Tuning an antibody against a biotin-binding subunit

The target is the biotin-binding subunit of a carboxyl transferase from Fervidicoccus fontis, or possibly one domain of it: MVVVTSKVPGKIVDILVKDGDEVKKNQVLLKIESMKMIIETRSPKDGKVEKIFVSKGDFVQKDKPLLEIS

The starting binder is an antibody Fv: VH: EVQLVESGGGLVQPGGSLRLSCAASGFTDISPYYHWVRQAPGKGLEWVAGIRIDNGNTYYADSVKGRFTISADTSKNTAYLQMNSLRAEDTAVYYCARTELGNILYFAYWGQGTLVTVSS VL: DIQMTQSPSSLSASVGDRVTITCRASQFIYAFTFAWYQQKPGKAPKLLIYGASTLQSGVPSRFSGSGSGTDFTLTISSLQPEDFATYYCQQGRSNPYTFGQGTKVEIK

A model of the two together, with the target as the first chain:
């Protein structure tokens, strides 16, 4: 079980998964706009999305919990 | 001034249907979620359903799956709960609730509720 | 599902008393997924504390929250007449969202 955190401060511009989805290692989970660049957040492992803690439009700081993968 | 106004509650026989509405107004920094939370008379709070309106994803409590459908009309700033195959245990006040941007795990906004009574 | 169990189920206290309400989760939850609500008779619940310890805007400073993991506490440092209400805890770690059974606070 892993909590995926933000690597950068920025705005959540897209969330590509929902609670309960099966995901693969390196699958893009969500996108953060940081310094006018789009940074993809990818799954660190195969698993299931247990809970998404953020939504599109949120501003997040570095290390903000984004979602949990089991 | 932010508002959530529920409507559509009433008395219905077991097996019947009702459609609840939640009209939202006055929100600025609001998340894309609508939720329904119910409270049986004299009892606690039970989350029922949620929708993420930016993509249409829906979520349901096991007690209502297959019987209730949450939906939204973004042009009207309104969410709906279609309740089918109603049972006595569905008798409750139904609250519409919303969450703030950045704080989507906590229900910061609530309507005043609409009463649904399921009785012969 | 994560069960949330509050203690006590009800209490009576005098104005000015310190009141403590506890909530236990059936499994570990992150503090940032935990909230407290106040509900007065005939009214909708009102978000009181989020992230276990952060007061919602407009909530008086006599309210405080603490805890982590499975054990969380709501404290009212000096009970006021307007604090007569039922208090609910809530977890957001997992779907479905779940609430405690409530704690009714009555003023003597």
């Amino acid at each position: 079980m892993v909590v995926v955190t933000s690597k950068v401060p920025g705005k959540i511009v897209d969330i590509l998964v929902k609670d309960g989805d099966e995901v693969k290692k390196n699958q893009v989970l969500l996108k953060i706009e940081s310094m006018k660049m789009i940074i993809e957040t990818r799954s660190p492992k195969d698993g299931k999305v247990e809970k998404i803690f953020v939504s599109k439009g949120d501003f997040v700081q570095k290390d903000k919990p984004l979602l949990e993968i089991s | 001034e932010v508002q959530l106004v529920e409507s559509g509650g009433g008395l219905v026989q077991p097996g019947g249907s009702l459609r609840l509405s939640c009209a939202a107004s006055g929100f600025t920094d609001i998340s894309p979620y609508y939720h329904w939370v119910r409270q049986a008379p004299g009892k606690g709070l039970e989350w029922v359903a949620g929708i993420r309106i930016d993509n249409g994803n829906t979520y349901y409590a096991d007690s209502v799956k297959g019987r209730f459908t949450i939906s939204a009309d973004t042009s009207k700033n309104t969410a709906y709960l279609q309740m089918n195959s109603l049972r006595a245990e569905d008798t409750a006040v139904y609250y519409c609730a919303r969450t703030e941007l950045g704080n989507i795990l906590y229900f910061a906004y609530w309507g005043q509720g609409t009463l649904v009574t399921v009785s012969s | 599902d994560i069960q949330m169990t509050q203690s006590p189920s009800s209490l009576s206290a005098s104005v000015g008393d310190r009141v403590t309400i506890t909530c236990r989760a059936s499994q570990f939850i992150y503090a940032f997924t935990f909230a407290w609500y106040q509900q007065k008779p005939g009214k909708a619940p009102k978000l009181l504390i989020y992230g276990a310890s952060t007061l919602q805007s407009g909530v008086p400073s006599r309210f405080s929250g603490s805890g982590s993991g499975t054990d969380f506490t709501l404290t009212i440092s000096s009970l006021q007449p307007e604090d007569f209400a039922t208090y609910y805890c809530q977890q957001g770690r997992s779907n479905p969202y779940t609430f405690g059974q409530g704690t009714k606070v009555e003023i003597k």

HC and LC mark the binder's heavy and light chains, numbered sequentially rather than by an antibody scheme. Residues without a chain label belong to the target. All the complexes here are models, and every outcome is a prediction rather than a measurement.

The site spans strands and loops, with hydrophobic Phe53 and Val54 among charged residues such as Lys18, Asp19, Lys51, Asp58 and Glu68. Each step is compared with the parent sequence, meaning the best design so far.

Problem: HC Tyr59, in CDR-H2, rests against Asp19, while LC Gly92, in CDR-L3, grazes Lys51 and Phe53. What follows from changing HC tyrosine 59 to tryptophan and LC glycine 92 to alanine?

Solution: Predicted affinity decreases sharply. HC Trp59 still meets Asp19, but LC Asn95 loses its hydrogen bonds to Asp19 and Lys51, and LC Tyr30 leaves Phe53. Added bulk at either position may displace the light-chain loops.

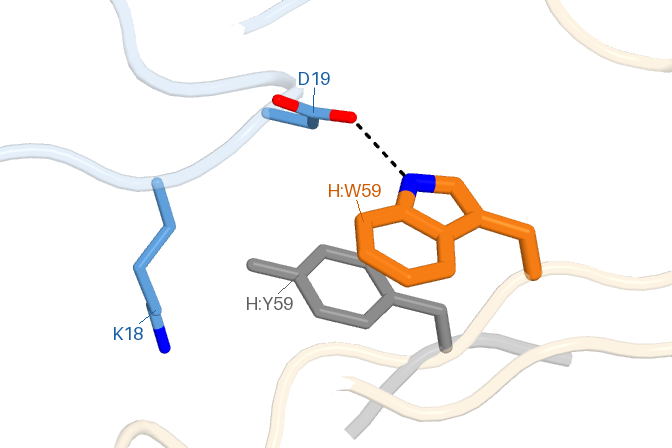
HC tyrosine 59 to tryptophan beside Lys18 and Asp19, with the old side chain gray, the new one orange and target residues blue. Dashes in these pictures mark polar contacts in a single prediction; only those that persist from model to model count as bonds in the text.

Problem: LC Arg93, in CDR-L3, forms a salt bridge with Glu68. What does LC arginine 93 to glutamine do?

Solution: The variant is predicted to bind far more weakly. Neutral glutamine only skims Lys51, Phe53 and Glu68, and LC Tyr30 loses its hold on the last two. The salt bridge probably steadies this whole corner.

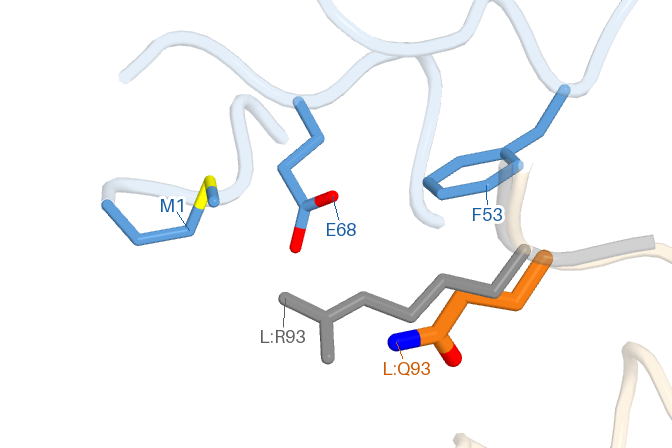
LC arginine 93 to glutamine, with Met1, Phe53 and Glu68.

Problem: HC Ile104, in CDR-H3, nestles against Phe53 and Val54. How does HC isoleucine 104 to tyrosine fare?

Solution: The modelled interface deteriorates badly, and the binder can no longer be placed reliably. A long ring with a polar tip may not fit where the compact isoleucine sits.

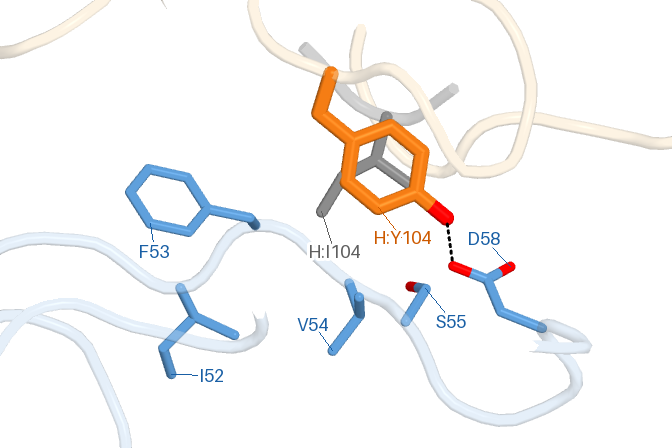
HC isoleucine 104 to tyrosine, near Phe53, Val54 and Asp58.

Problem: What about HC tyrosine 59 to arginine, next to Asp19, paired with LC glycine 92 to alanine, near Lys51 and Phe53?

Solution: Again, predicted affinity decreases steeply. HC Arg59 touches Asp19 without forming a salt bridge, and LC Tyr30 no longer lies against Glu68. The alanine, shared with the first step, is a suspect, though neither pair isolates it.

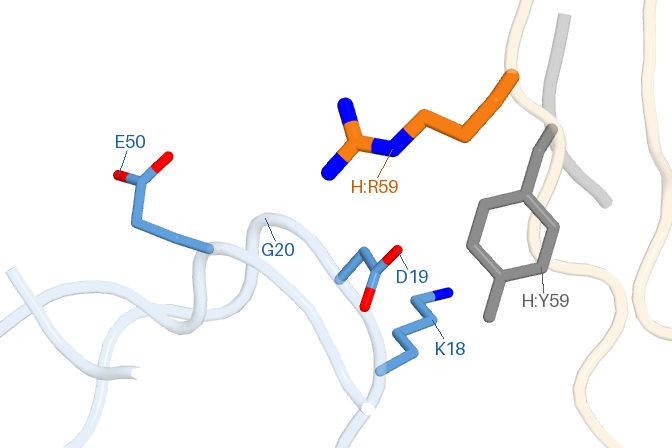
HC tyrosine 59 to arginine, with Lys18, Asp19, Gly20 and Glu50.

Problem: LC Gly92 has only glancing contact with Lys51 and Phe53. What happens with LC glycine 92 to valine alone?

Solution: This design is predicted to bind more weakly. The valine merely brushes Lys51. HC Arg52 gains backbone hydrogen bonds to Ile52 and Val54, but HC Asn57, HC Tyr59 and LC Tyr30 part from Lys18, Asp19 and Phe53, respectively. The loop may need glycine's small size or flexibility, which would also fit both alanine results.

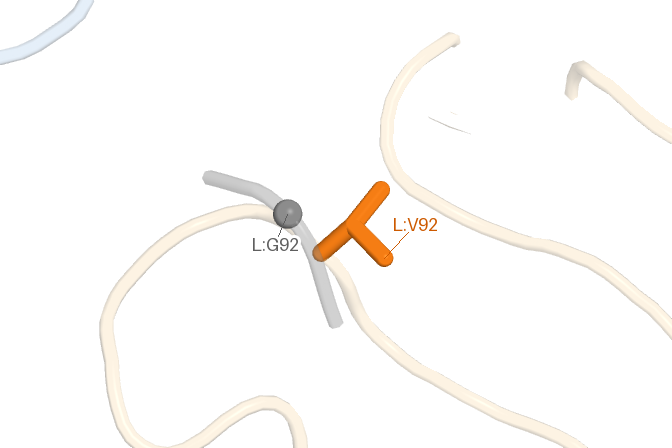
LC glycine 92 to valine, with no target residue near enough to draw.

Problem: HC Leu105, in CDR-H3, leans on Phe53, and LC Arg93 pairs with Glu68. What comes of HC leucine 105 to threonine with LC arginine 93 to proline?

Solution: The modelled interface deteriorates severely, leaving the binding orientation uncertain. Threonine offers less hydrophobic surface, while proline removes the charge and constrains the backbone. Either could be responsible.

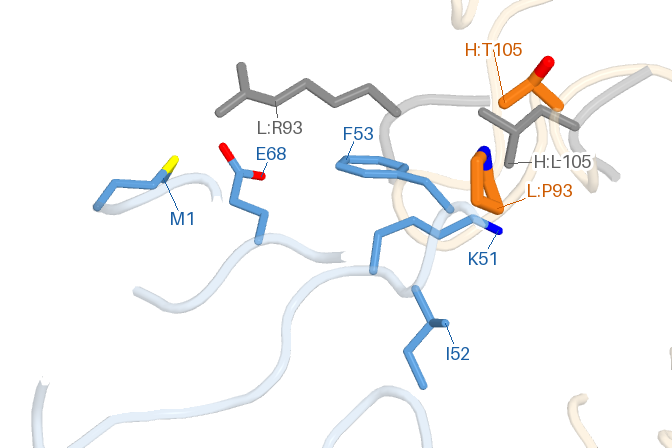
LC arginine 93 to proline and HC leucine 105 to threonine, overlaid on the parent's pose near Lys51, Phe53 and Glu68.

Problem: LC Thr54, in CDR-L2, has no lasting contact with the target. Does LC threonine 54 to asparagine matter?

Solution: Predicted affinity is essentially unchanged, and the parent sequence stays. Asparagine also makes no consistent contact, as might be expected for a polar swap outside the interface.

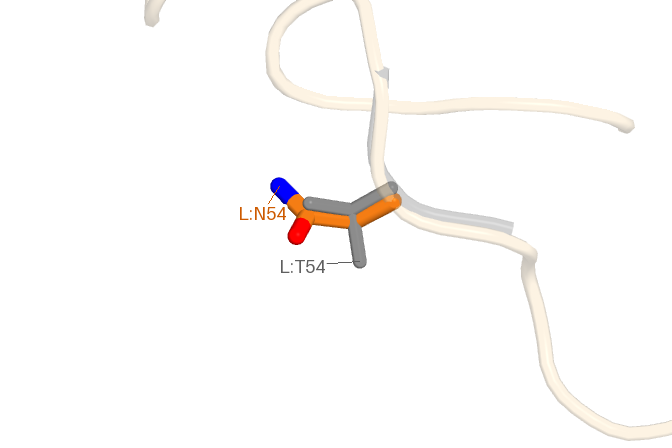
LC threonine 54 to asparagine, with no target residue within drawing range.

Problem: In CDR-H2, HC Asp54 just reaches Lys56, and HC Tyr59 lies against Asp19. What is the effect of HC aspartate 54 to glutamate with HC tyrosine 59 to asparagine?

Solution: The pair is predicted to bind about as tightly as the parent sequence and is not kept. The longer glutamate settles against Lys56, and HC Arg52 gains a hydrogen bond to the Val54 backbone, but asparagine hardly reaches Asp19. Gains and losses may cancel.

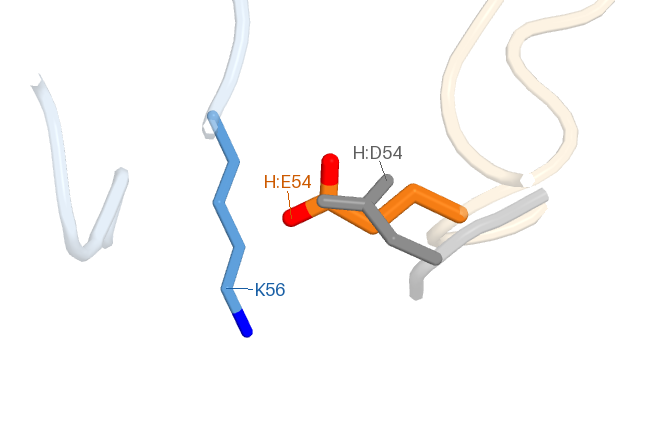
HC aspartate 54 to glutamate, beside Lys56.

Problem: HC Thr58, in CDR-H2, grazes Lys18, and HC Leu101, in CDR-H3, covers Gly57. How do HC threonine 58 to lysine and HC leucine 101 to arginine perform together?

Solution: Predicted affinity decreases greatly. The lysine finds no stable partner, while the arginine contacts Gly57, hydrogen bonds to the Lys56 backbone and forms a salt bridge with Asp58. Meanwhile, LC Tyr30 loses Phe53 and LC Asn95 loses Asp19, so the new bonds may come at the expense of the overall fit.

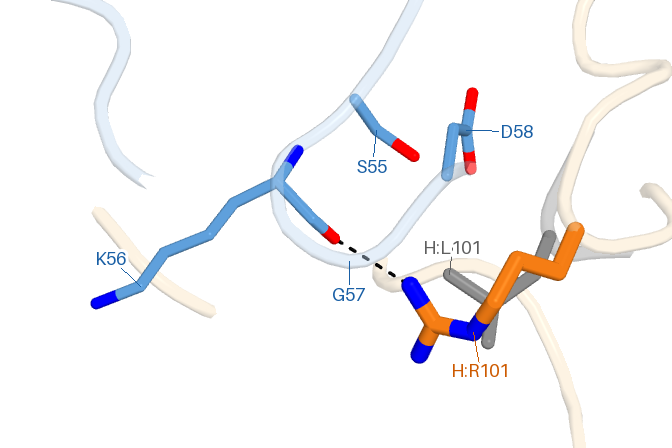
HC leucine 101 to arginine, with Ser55, Lys56, Gly57 and Asp58.

Problem: LC Tyr30, in CDR-L1, touches Val3, Phe53 and Glu68 and hydrogen bonds to the glutamate. What does LC tyrosine 30 to leucine change?

Solution: The modelled interface deteriorates. Leucine retains only a faint contact with Val3, and HC Pro32 comes away from Ser55. Spanning this mixed patch probably takes the ring's reach and its hydroxyl.

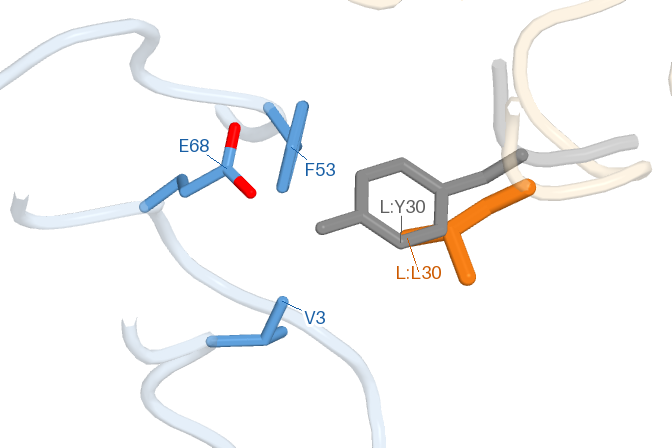
LC tyrosine 30 to leucine, with Val3, Phe53 and Glu68.

Problem: LC Arg93 is the salt-bridge partner of Glu68. What results from LC arginine 93 to leucine?

Solution: The binder is predicted to bind much more weakly, with no dependable placement. Leucine cannot pair with a carboxylate. Together with the glutamine result, this suggests that positive charge matters here.

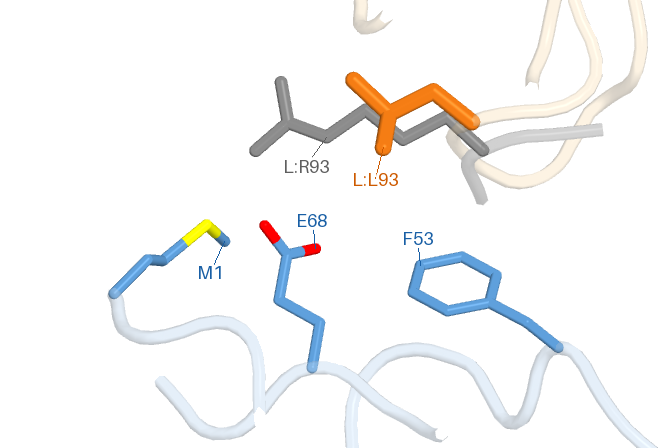
LC arginine 93 to leucine, near Met1, Phe53 and Glu68.

Problem: HC Leu105 makes hydrophobic contact with Phe53. How does HC leucine 105 to glutamine compare?

Solution: Predicted affinity decreases. Glutamine trades that packing for a hydrogen bond to the Phe53 backbone, while Asp19 swaps its hydrogen bond from LC Asn95 to HC Tyr59. The aromatic ring appears to prefer a nonpolar neighbour.

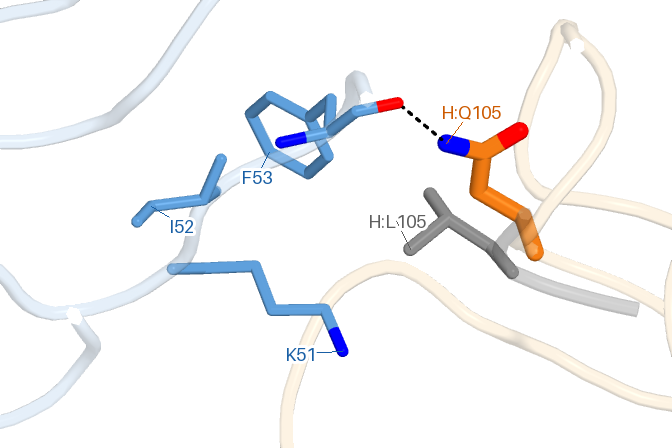
HC leucine 105 to glutamine, with Lys51, Ile52 and Phe53.

Problem: HC Ile53, in CDR-H2, makes no regular target contact, and HC Tyr59 adjoins Asp19. What happens with HC isoleucine 53 to threonine and HC tyrosine 59 to aspartate?

Solution: The modelled interface improves, and this becomes the parent sequence. The contacts do not explain why: threonine stays clear of the target, and aspartate puts a negative charge close to Asp19, which should repel it.

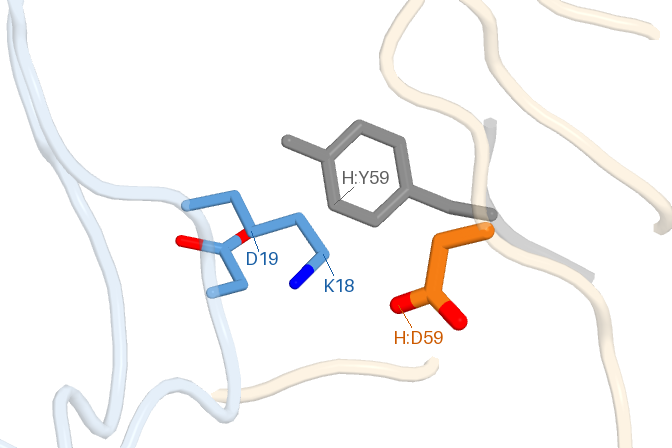
HC tyrosine 59 to aspartate, beside Lys18 and Asp19.

Problem: In the new parent sequence, HC Leu101 still sits over Gly57. What does HC leucine 101 to arginine do by itself?

Solution: It is predicted to bind more weakly. Arginine contacts Gly57 and Asp58 and hydrogen bonds to the Lys56 backbone, this time without a salt bridge. These contacts may not repay the cost of confining and partly dehydrating a long, charged side chain.

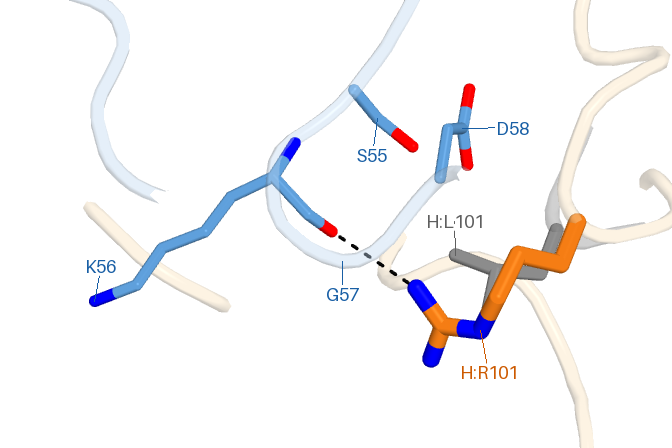
HC leucine 101 to arginine, near Lys56, Gly57 and Asp58.

Problem: HC Thr58 now lacks any persistent target contact, while HC Leu101 meets Gly57. How do HC threonine 58 to lysine and HC leucine 101 to arginine behave in this background?

Solution: Relative to the parent sequence, predicted affinity decreases. Arginine repeats its contacts from the previous step, lysine engages nothing consistently, and LC Tyr30 slips off Phe53. The lysine offers no apparent rescue.

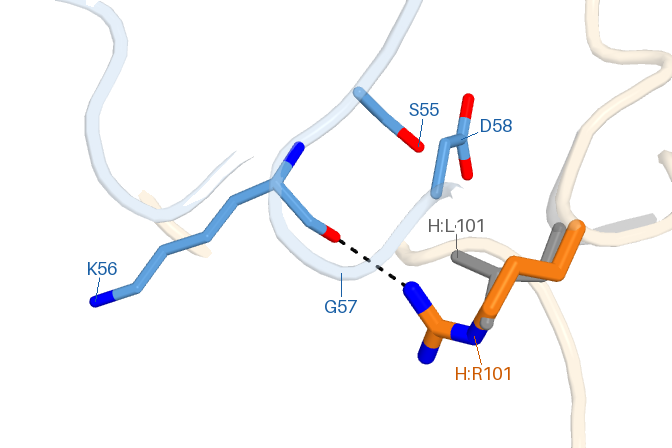
HC leucine 101 to arginine, alongside Ser55, Lys56, Gly57 and Asp58.

Problem: HC Asp59 sits close to the similarly charged Asp19. What follows from HC aspartate 59 to tyrosine?

Solution: The variant is predicted to bind more tightly and becomes the parent sequence. The restored ring lies against Lys18 and Asp19, probably adding packing while relieving repulsion. Only HC Thr53 now differs from the start, so the earlier gain traces to that substitution, perhaps through the shape of CDR-H2.

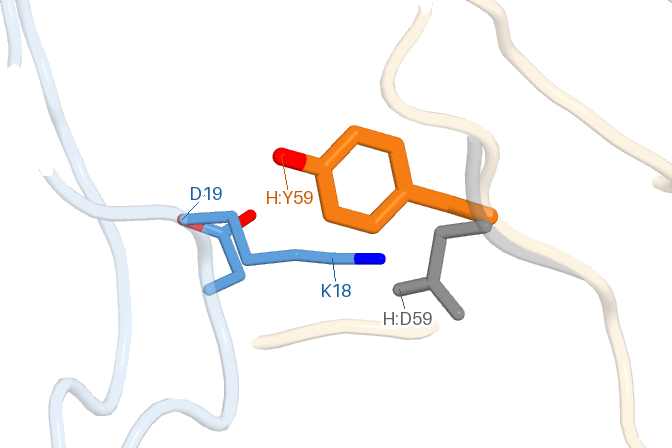
HC aspartate 59 to tyrosine, with Lys18 and Asp19.

Problem: HC Asn55, in CDR-H2, brushes Ile15, and LC Ile29, in CDR-L1, has no steady partner on the target. What do HC asparagine 55 to aspartate and LC isoleucine 29 to valine bring?

Solution: Predicted affinity increases, and both are kept. Neither new residue holds a target contact, and HC Arg52 loses its packing and backbone hydrogen bond with Ile15. The contacts leave the gain unexplained, and neither substitution can be credited alone.

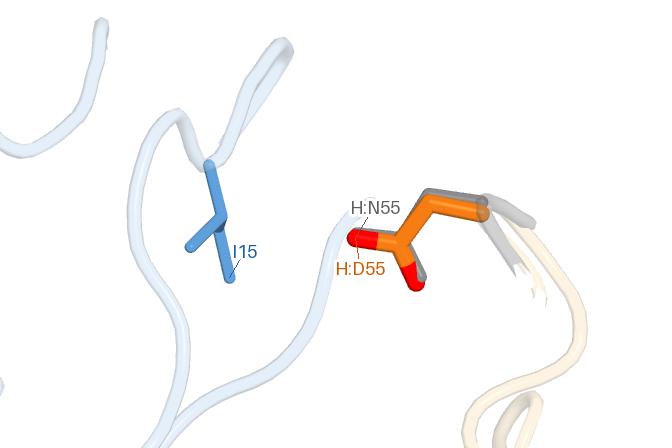
HC asparagine 55 to aspartate, near Ile15.

The best design overall carries HC Thr53, HC Asp55 and LC Val29: VH: EVQLVESGGGLVQPGGSLRLSCAASGFTDISPYYHWVRQAPGKGLEWVAGIRTDDGNTYYADSVKGRFTISADTSKNTAYLQMNSLRAEDTAVYYCARTELGNILYFAYWGQGTLVTVSS VL: DIQMTQSPSSLSASVGDRVTITCRASQFVYAFTFAWYQQKPGKAPKLLIYGASTLQSGVPSRFSGSGSGTDFTLTISSLQPEDFATYYCQQGRSNPYTFGQGTKVEIK

It is predicted to bind far more tightly than the start, with a confidently modelled interface. HC Arg52 now hydrogen bonds to the Val17 backbone. LC Thr33 meets Phe53, which LC Tyr30 no longer rests on, and LC Ser94 lies against Glu50.

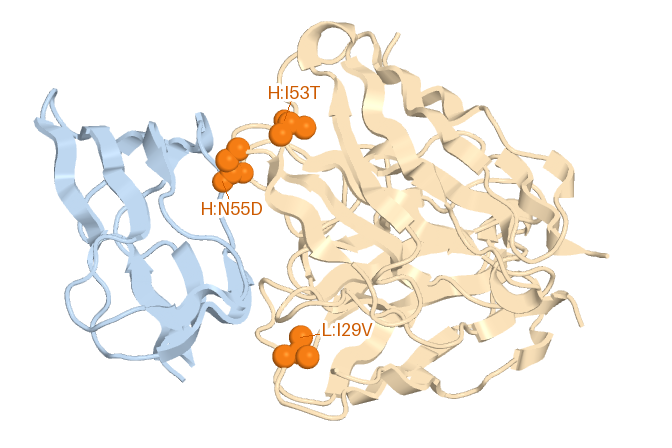
The final complex, with the target pale blue, the binder pale orange and side chains that differ from the start as orange spheres.

For this target, the predictions favor aliphatic HC Ile104 and HC Leu105 against the Phe53 patch, and positively charged LC Arg93 with hydroxyl-bearing LC Tyr30 at Glu68. They prefer leucine at HC 101 over Gly57, tyrosine at HC 59 beside Asp19, and glycine at LC 92. LC Phe32 on Phe53 and Pro65, and the hydrogen bonds from LC Asn95 and LC Tyr97 to Lys51, persist but are untested by substitution.

The predictions argue against removing the charge at LC 93, adding bulk at LC 92 or HC 104, and trading leucine for a polar or charged side chain at HC 101 or HC 105, even when new hydrogen bonds appear. They favor keeping these contacts and making modest changes at neighbouring loop positions that do not themselves grip the target.